# Side-chain replacements in a nanobody modelled against FlgN

An arginine projecting from a helix, met by a cluster of polar binder side chains, marked the site studied on the flagellar protein FlgN from Sphingomonadaceae. All structures and binding outcomes described here came from computational prediction, not measurement.

Target sequence: MTNQRRAERASRSARYLSEEKFQALTGQVQTSYEKLDELLAHMLRMHADMIDTARTAGLEPEKGQKLFRKLNTCVSDLVISREDLVGAHLEATRIRMRTNQAERADGCYSPRPLIEGHQNGIRLVG

Starting nanobody (VHH) sequence: QVQLQESGGGLVQAGGSLRLSCAASGSIPSNSPRGWYRQAPGKQREFVAISFLNLNFYAGSVKGRFTISRDNAKNTVYLQMNSLEPEDTAVYYCNVYQSSRDYWGQGTQVTVSA

Co-folded model of the target and the binder:
Amino acid sequence: MTNQRRAERASRSARYLSEEKFQALTGQVQTSYEKLDELLAHMLRMHADMIDTARTAGLEPEKGQKLFRKLNTCVSDLVISREDLVGAHLEATRIRMRTNQAERADGCYSPRPLIEGHQNGIRLVG
Amino acid sequence: QVQLQESGGGLVQAGGSLRLSCAASGSIPSNSPRGWYRQAPGKQREFVAISFLNLNFYAGSVKGRFTISRDNAKNTVYLQMNSLEPEDTAVYYCNVYQSSRDYWGQGTQVTVSA
Repeated sequence: MTNQRRAERASRSARYLSEEKFQALTGQVQTSYEKLDELLAHMLRMHADMIDTARTAGLEPEKGQKLFRKLNTCVSDLVISREDLVGAHLEATRIRMRTNQAERADGCYSPRPLIEGHQNGIRLVG
Repeated sequence: QVQLQESGGGLVQAGGSLRLSCAASGSIPSNSPRGWYRQAPGKQREFVAISFLNLNFYAGSVKGRFTISRDNAKNTVYLQMNSLEPEDTAVYYCNVYQSSRDYWGQGTQVTVSA
């Protein structure tokens, strides 16, 4: 087997992402969205409890404000992280399309994505 | 102790809209998260939208389609649901988290047909 024929065979194999592996990765992304949403709801409850605790303990107003700003930043950062995961999910989909020579768009999605991106205007071009 | 009553559920075709209301028995402090959860058959109850400290938070599956709002004079929380899909079919529950306790309404059924 020549080096060129070996490279072509290896390139063809390396460029094909199996449907099974793609579905497993999609499942992991969906699980990640669910866990982030659960964490968000939990952190809002924790934030409310911390406000109540600070008020009961007589925390000085200036120190209370600093605490609440840090809690708001934690929540905001979680929302941003979820947006970044959406971006990563979309980029992975684009990579699969290039790798499989842009199979038809309906072949790239199996379940409804939590982000609505494919159904709400992101076009997968084959 | 807060009592919550949902209304506005029903049957709607895909692509349609509904507005849910949740009347509370008294004023809800601004530092008490309030909002909406839903539970589809065979699934766990999941977060839909929460309003807290003048900010609104949404589950990813409804962001851009659902809008939470409130009318403090009426002690009422709303959920405007647009572009409904069959996957939105569930019992929707109003929730208030106050003094380390969750208060729930009895739920209102939303059914979205294809």

Residues were numbered sequentially along each chain, not by an antibody scheme. In the starting model, that arginine, target Arg45, was engaged by binder Tyr37, Asn95 and Asp102. Beside it ran a nonpolar strip of target Leu40, Ala41, Leu44, Ala48 and Ile51, bordered by Asp37, Asp49 and Asp52. Each design was built on and compared with the reference, meaning the best binder up to that point.

## 1. Asn31Ser

Edited by Asn31Ser, the binder was predicted to bind about as strongly as the starting sequence. Asn31, in CDR1, had rested against target Ile51 and hydrogen-bonded to Asp52, whereas the shorter serine only grazed target Ala48 and Ile51. The hydrogen bond therefore appeared dispensable. The starting sequence remained the reference.

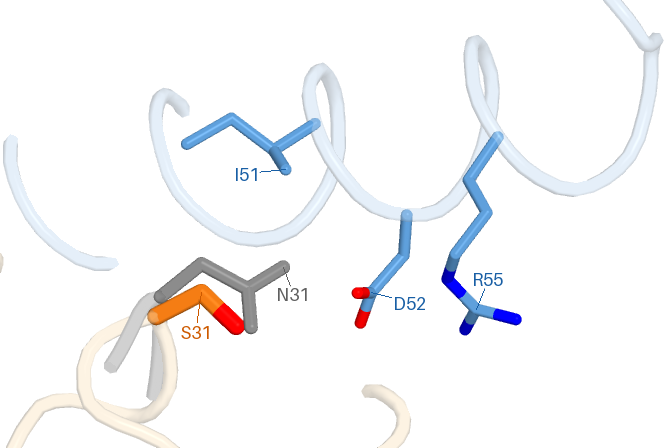
Asn31Ser with target Ile51, Asp52 and Arg55, showing the old side chain in gray, the new one in orange and target residues in blue. The close-ups each come from a single predicted structure, whose polar contacts are dashed; only those that persist from model to model count as bonds in the text.

## 2. Ile50Val

In silico, Ile50Val lowered affinity sharply, and it was not kept. Ile50, in CDR2, had packed against target Ala41 and Leu44; with valine, the binder could not be placed reliably. Valine is only one carbon smaller, which suggested that the full reach of isoleucine was needed to fill the space over the small target alanine.

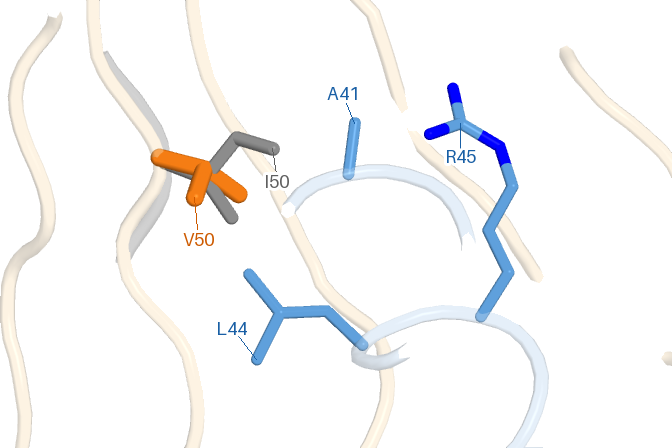
Ile50Val with target Ala41, Leu44 and Arg45.

## 3. Leu53Asp/Ser100Thr

The computed verdict on Leu53Asp/Ser100Thr was weaker binding, and the reference stood. Leu53 in CDR2 had lightly touched target His47 and Ile51, while Ser100 in CDR3 had hydrogen-bonded to target Asp49. The variant gave no dependable model of the complex. A charge near the nonpolar strip or an added methyl beside the hydrogen bond could have been responsible, but the two were not separated.

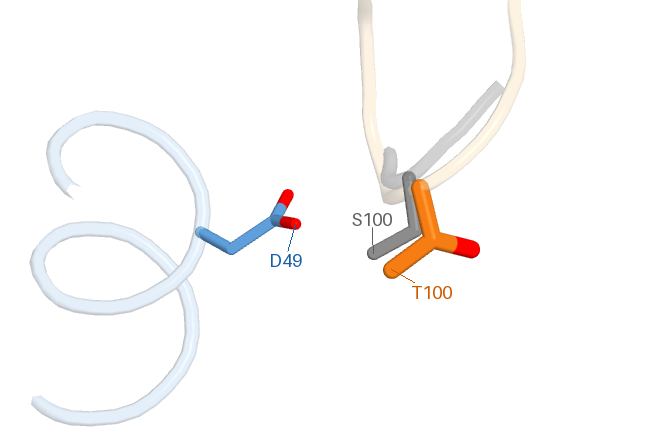
Ser100Thr with target Asp49.

## 4. Ile50His

Under Ile50His, predicted binding was worse, and isoleucine was retained. The packing of binder Ile50 on target Ala41 and Leu44 gave way to an uncertain binding geometry. Histidine is flat and polar, plausibly a poor match for this aliphatic patch. Together with the valine result, this pointed to a position sensitive to both size and chemistry.

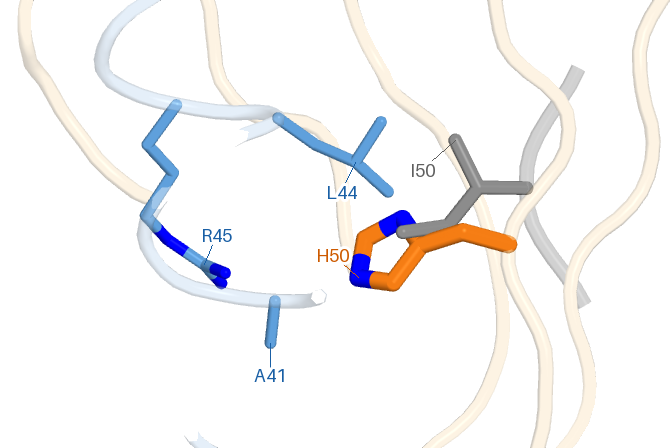
Ile50His with target Ala41, Leu44 and Arg45.

## 5. Phe52Asn

With Phe52Asn, the binder was expected to bind far less strongly, and the replacement was discarded. The CDR2 phenylalanine had lain across target Leu44, His47 and Ala48, and no convincing pose emerged without it. A small amide probably could not cover the stretch of helix that the ring had shielded from water.

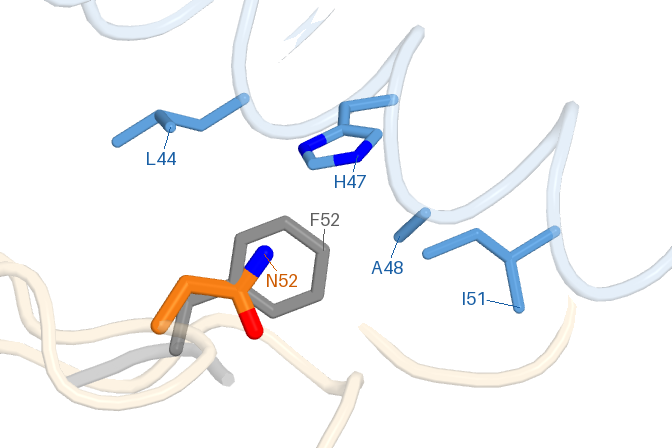
Phe52Asn with target Leu44, His47, Ala48 and Ile51.

## 6. Ser99Glu/Asp102Gln

In silico, the CDR3 pair Ser99Glu/Asp102Gln greatly reduced affinity and was not carried forward. Binder Ser99 had only brushed target Asp52, but Asp102 had formed a salt bridge with target Arg45. The variant's placement was unresolved. Glutamine removed the charge facing the arginine, and glutamate may have been repelled by the nearby aspartate; either or both could have caused the loss.

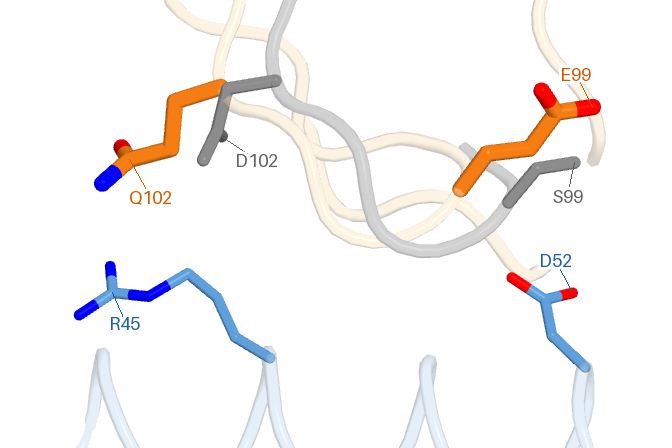
Ser99Glu/Asp102Gln with target Arg45 and Asp52.

## 7. Phe52Tyr

For Phe52Tyr, the modelled verdict was essentially steady binding, so the reference kept phenylalanine. Tyrosine preserved the packing on target Leu44, His47 and Ala48, adding hydrogen bonds to His47 and the Ala48 backbone. The pose shifted, however, and binder Asn31 no longer packed against target Ile51. The ring seemed to be what mattered, with the new bonds perhaps offset by that loss or by the cost of stripping water from the hydroxyl.

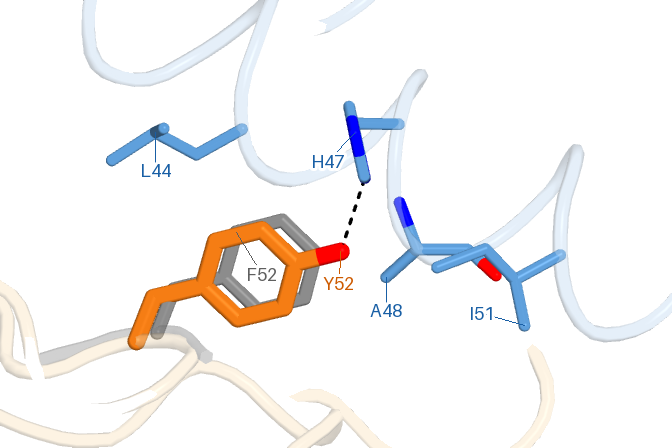
Phe52Tyr with target Leu44, His47, Ala48 and Ile51.

## 8. Ala59Lys

Under Ala59Lys, predicted binding was better, and this design became the reference. Ala59, in CDR2, had scarcely reached target Asp37. Lysine lay against that aspartate and formed a salt bridge with it, accompanied by a shift in pose. Its length and positive charge apparently turned a marginal contact into a useful one at this acidic end of the site.

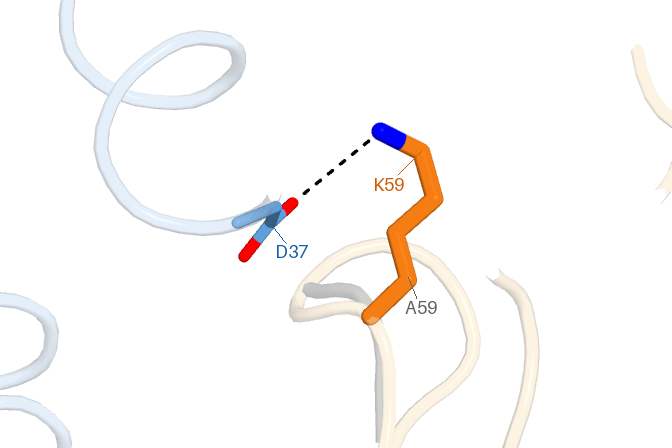
Ala59Lys with target Asp37.

## 9. Tyr97Arg/Asp102Ser

Edited by Tyr97Arg/Asp102Ser, the binder was predicted to bind much less strongly than the new reference, and neither replacement was kept. Tyr97, in CDR3, had packed against target Arg45 and Asp49 and hydrogen-bonded to the latter, while binder Asp102 had paired with Arg45. No trustworthy complex resulted. Adding a positive charge and removing a negative one beside the target arginine was probably unfavorable, although the share of each was unknown.

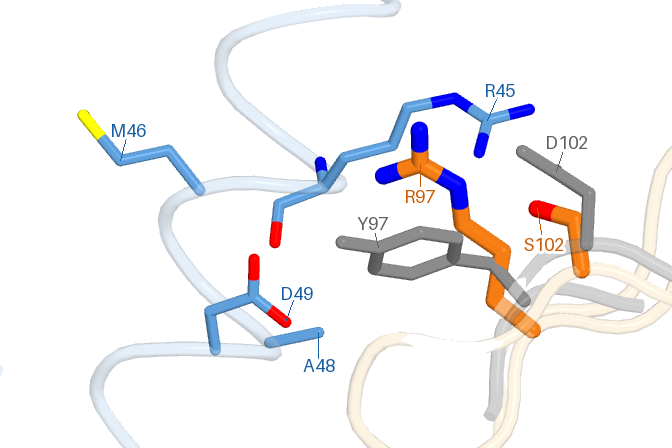
Tyr97Arg/Asp102Ser laid onto the earlier design's pose, with target Arg45, Met46, Ala48 and Asp49.

## 10. Tyr97Val

In silico, Tyr97Val lowered affinity steeply, and tyrosine stayed. The binder lacked a well-defined pose even though its Asp102 was intact. Valine offers neither a broad ring to lie against target Arg45 nor a hydroxyl for target Asp49, so nonpolar character alone seemed insufficient here.

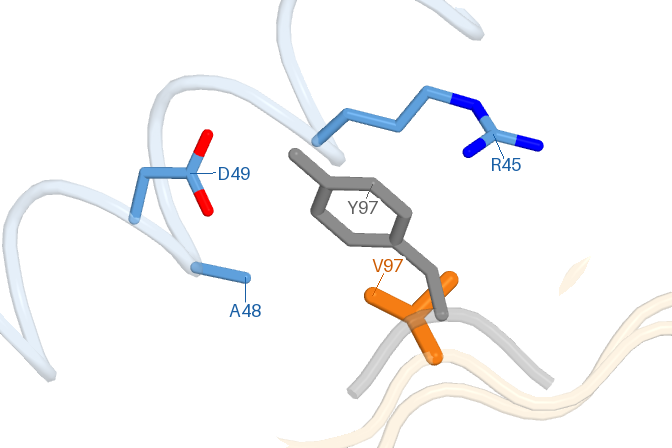
Tyr97Val laid onto the earlier design's pose, with target Arg45, Ala48 and Asp49.

## 11. Phe52Leu

The computed verdict on Phe52Leu was greatly worsened binding, leaving the reference unchanged. Leucine kept the position hydrophobic, yet no reliable arrangement replaced the ring's contacts with target Leu44, His47 and Ala48. Since tyrosine had been tolerated and asparagine had not, this surface appeared to require a large, flat aromatic group.

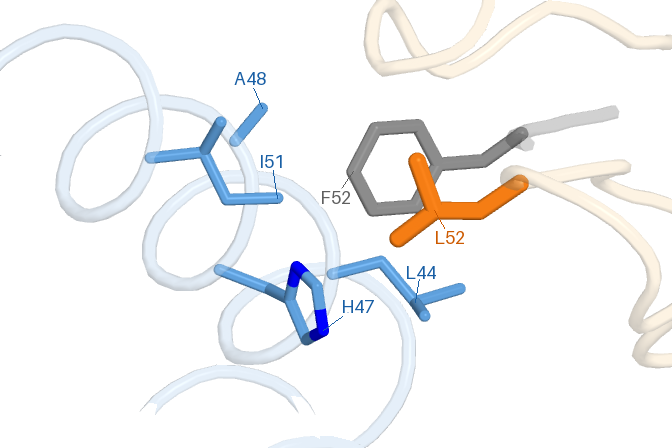
Phe52Leu with target Leu44, His47, Ala48 and Ile51.

## 12. Asn31Ser/Phe57Tyr

Under Asn31Ser/Phe57Tyr, modelled binding was better, and both replacements entered the reference alongside Lys59. Binder Ser31 kept the packing on target Ile51 but gave up the hydrogen bond to Asp52. Tyr57, in CDR2, covered target Leu40, Leu44 and Val75, as phenylalanine had, so the contacts did not explain the gain. The neutral result of design 1 hinted at a role for the tyrosine, but that comparison predated Lys59, and Phe57Tyr was never tried alone.

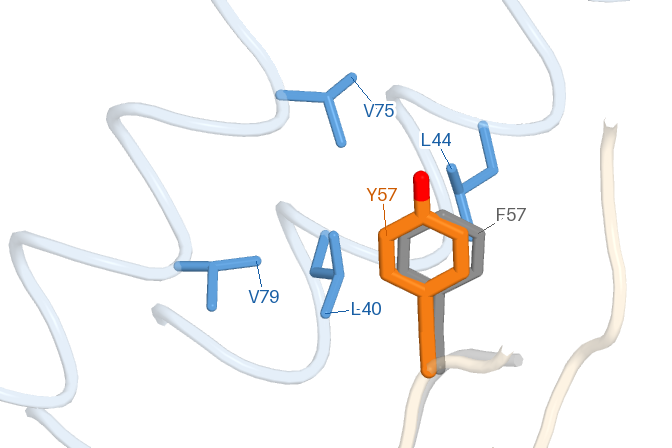
Phe57Tyr with target Leu40, Leu44, Val75 and Val79.

## 13. Tyr58Gly

With Tyr58Gly, the binder was expected to bind far more weakly, and the replacement was dropped. Tyr58, in CDR2, had merely skimmed target Asp37, and glycine made no consistent contact, but the pose moved. Binder Tyr57 left target Leu44 and gained packing and a hydrogen bond at Asp37, while binder Leu55 settled onto Leu44. Binder Phe47 and Leu53 lost their packing on target Leu40 and Ile51, respectively. Tyr58 may therefore have supported the shape of CDR2 in a way that flexible glycine could not.

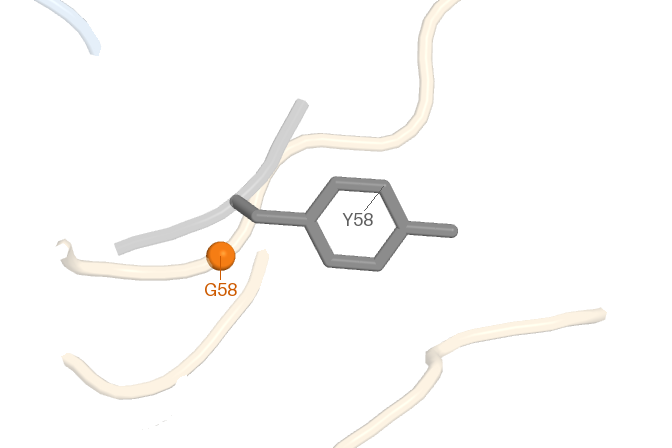
Tyr58Gly, with no target residue near enough to be drawn.

## 14. Pro33Phe

In silico, Pro33Phe reduced affinity and was not adopted. Pro33, in CDR1, had sat against target Ala48. Phenylalanine reached instead to target Leu44 and Arg45, and binder Phe52 lost its own packing on Leu44. The added ring seemed to compete with an existing one for the same surface, and losing the rigidity of proline may also have mattered.

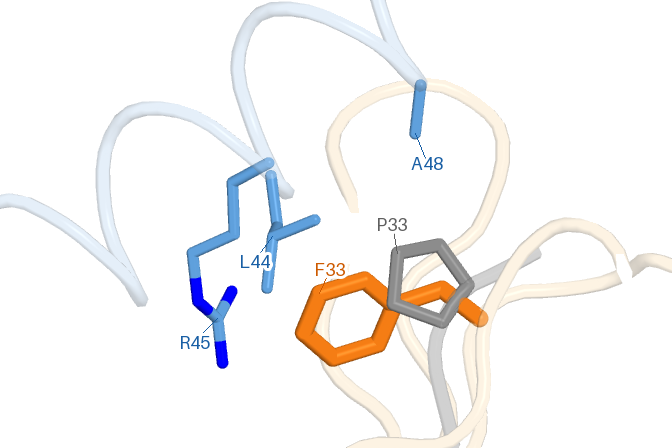
Pro33Phe with target Leu44, Arg45 and Ala48.

## 15. Asn95Arg

For Asn95Arg, the predicted verdict was much weaker binding, and the reference was retained. Asn95, in CDR3, had hydrogen-bonded to target Arg45, whereas the variant could not be positioned with confidence. A long, positively charged side chain here would be likely both to crowd and to repel the target arginine.

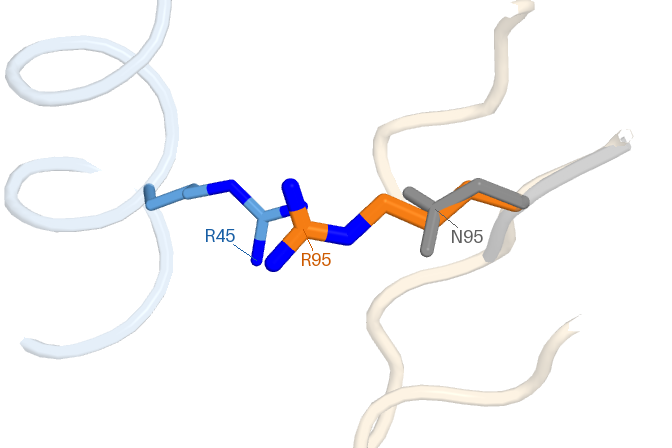
Asn95Arg laid onto the earlier design's pose, with target Arg45.

## 16. Leu55Gln

Under Leu55Gln, computed binding was better, and the design became the reference. Leu55, in CDR2, had made no persistent contact, and glutamine only grazed target Asn72. A polar group may have suited this peripheral position, but the contacts offered no clear explanation. The hydrogen bond from binder Asn95 to target Arg45 also disappeared, suggesting that design 15 had suffered more from added charge or bulk than from losing that bond.

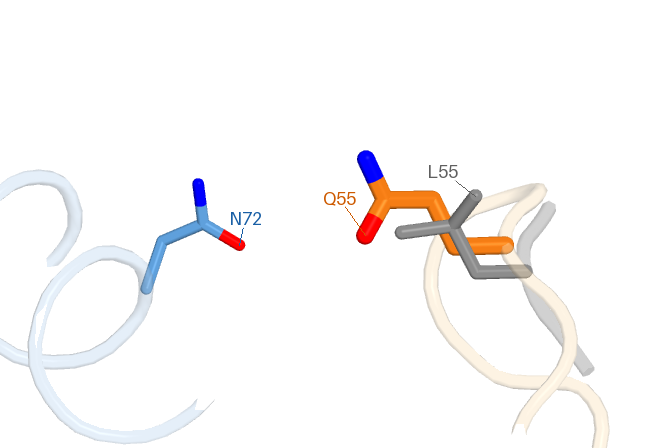
Leu55Gln with target Asn72.

## 17. Lys59Ala

Edited by Lys59Ala, the binder was predicted to bind less strongly, so lysine was kept. The salt bridge to target Asp37 vanished, leaving alanine in slight contact with Asp37 and Arg82. Elsewhere, the backbone of binder Tyr58 hydrogen-bonded to target Arg82, binder Lys63 came close to that like-charged arginine, and binder Asn95 regained its bond to target Arg45. The reversal agreed with design 8 and supported the value of a positive charge facing Asp37.

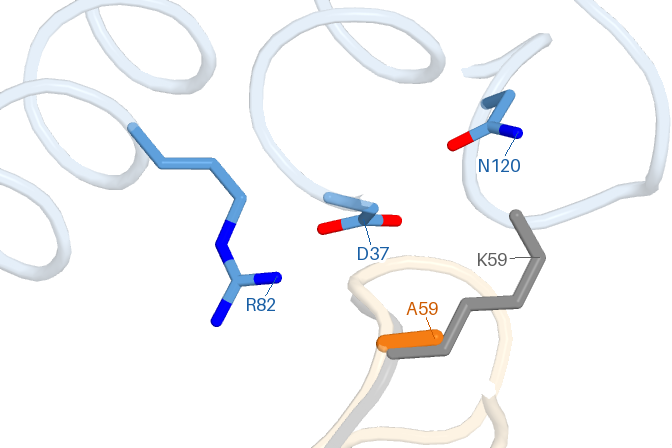
Lys59Ala with target Asp37, Arg82 and Asn120.

## The resulting binder

The best binder overall was design 16, which carried Asn31Ser/Leu55Gln/Phe57Tyr/Ala59Lys. It was predicted to bind far better than the starting nanobody, although its interface was modelled with only moderate confidence.

Final sequence: QVQLQESGGGLVQAGGSLRLSCAASGSIPSSSPRGWYRQAPGKQREFVAISFLNQNYYKGSVKGRFTISRDNAKNTVYLQMNSLEPEDTAVYYCNVYQSSRDYWGQGTQVTVSA

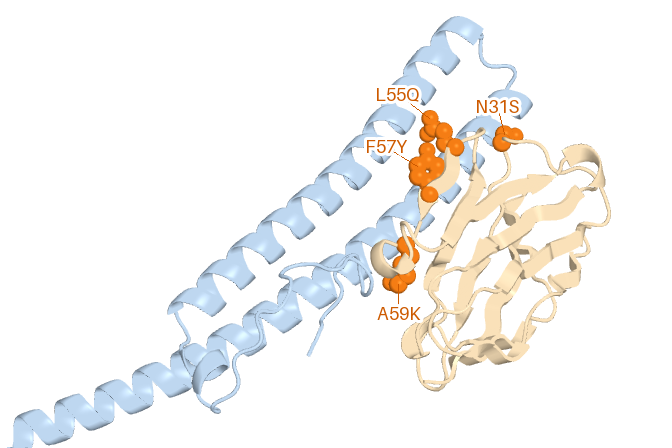
The whole final complex, with the target in pale blue, the binder in pale orange and side chains that differ from the start as orange spheres.

## What the predictions favored

Over the target's nonpolar strip, the predictions favored closely fitted binder side chains: isoleucine at 50 against Ala41 and Leu44, an aromatic ring at 52 across Leu44, His47 and Ala48, and compact proline at 33 against Ala48. Binder Phe47, Leu53 and Tyr57 extended this cover, though their individual contributions were not isolated.

Around the strip, they favored complementary charges and hydrogen bonds. Binder Lys59 opposite target Asp37, and binder Tyr97 against target Arg45 and Asp49, had the clearest support. Binder Asp102 and Ser100 also engaged Arg45 and Asp49, respectively, but were replaced only together with other residues. Framework salt bridges from binder Lys63 to target Glu83 and from binder Glu85 to target Arg123 went untested. At the margins of the binder's interface, serine was tolerated at 31 and glutamine was preferred to leucine at 55.

The predictions disfavored a smaller or polar residue at binder position 50, loss of the ring at 52 or 97, a bulky ring at 33, an arginine next to target Arg45, and glycine at 58, where a tyrosine with little direct contact appeared to hold its neighbors in place.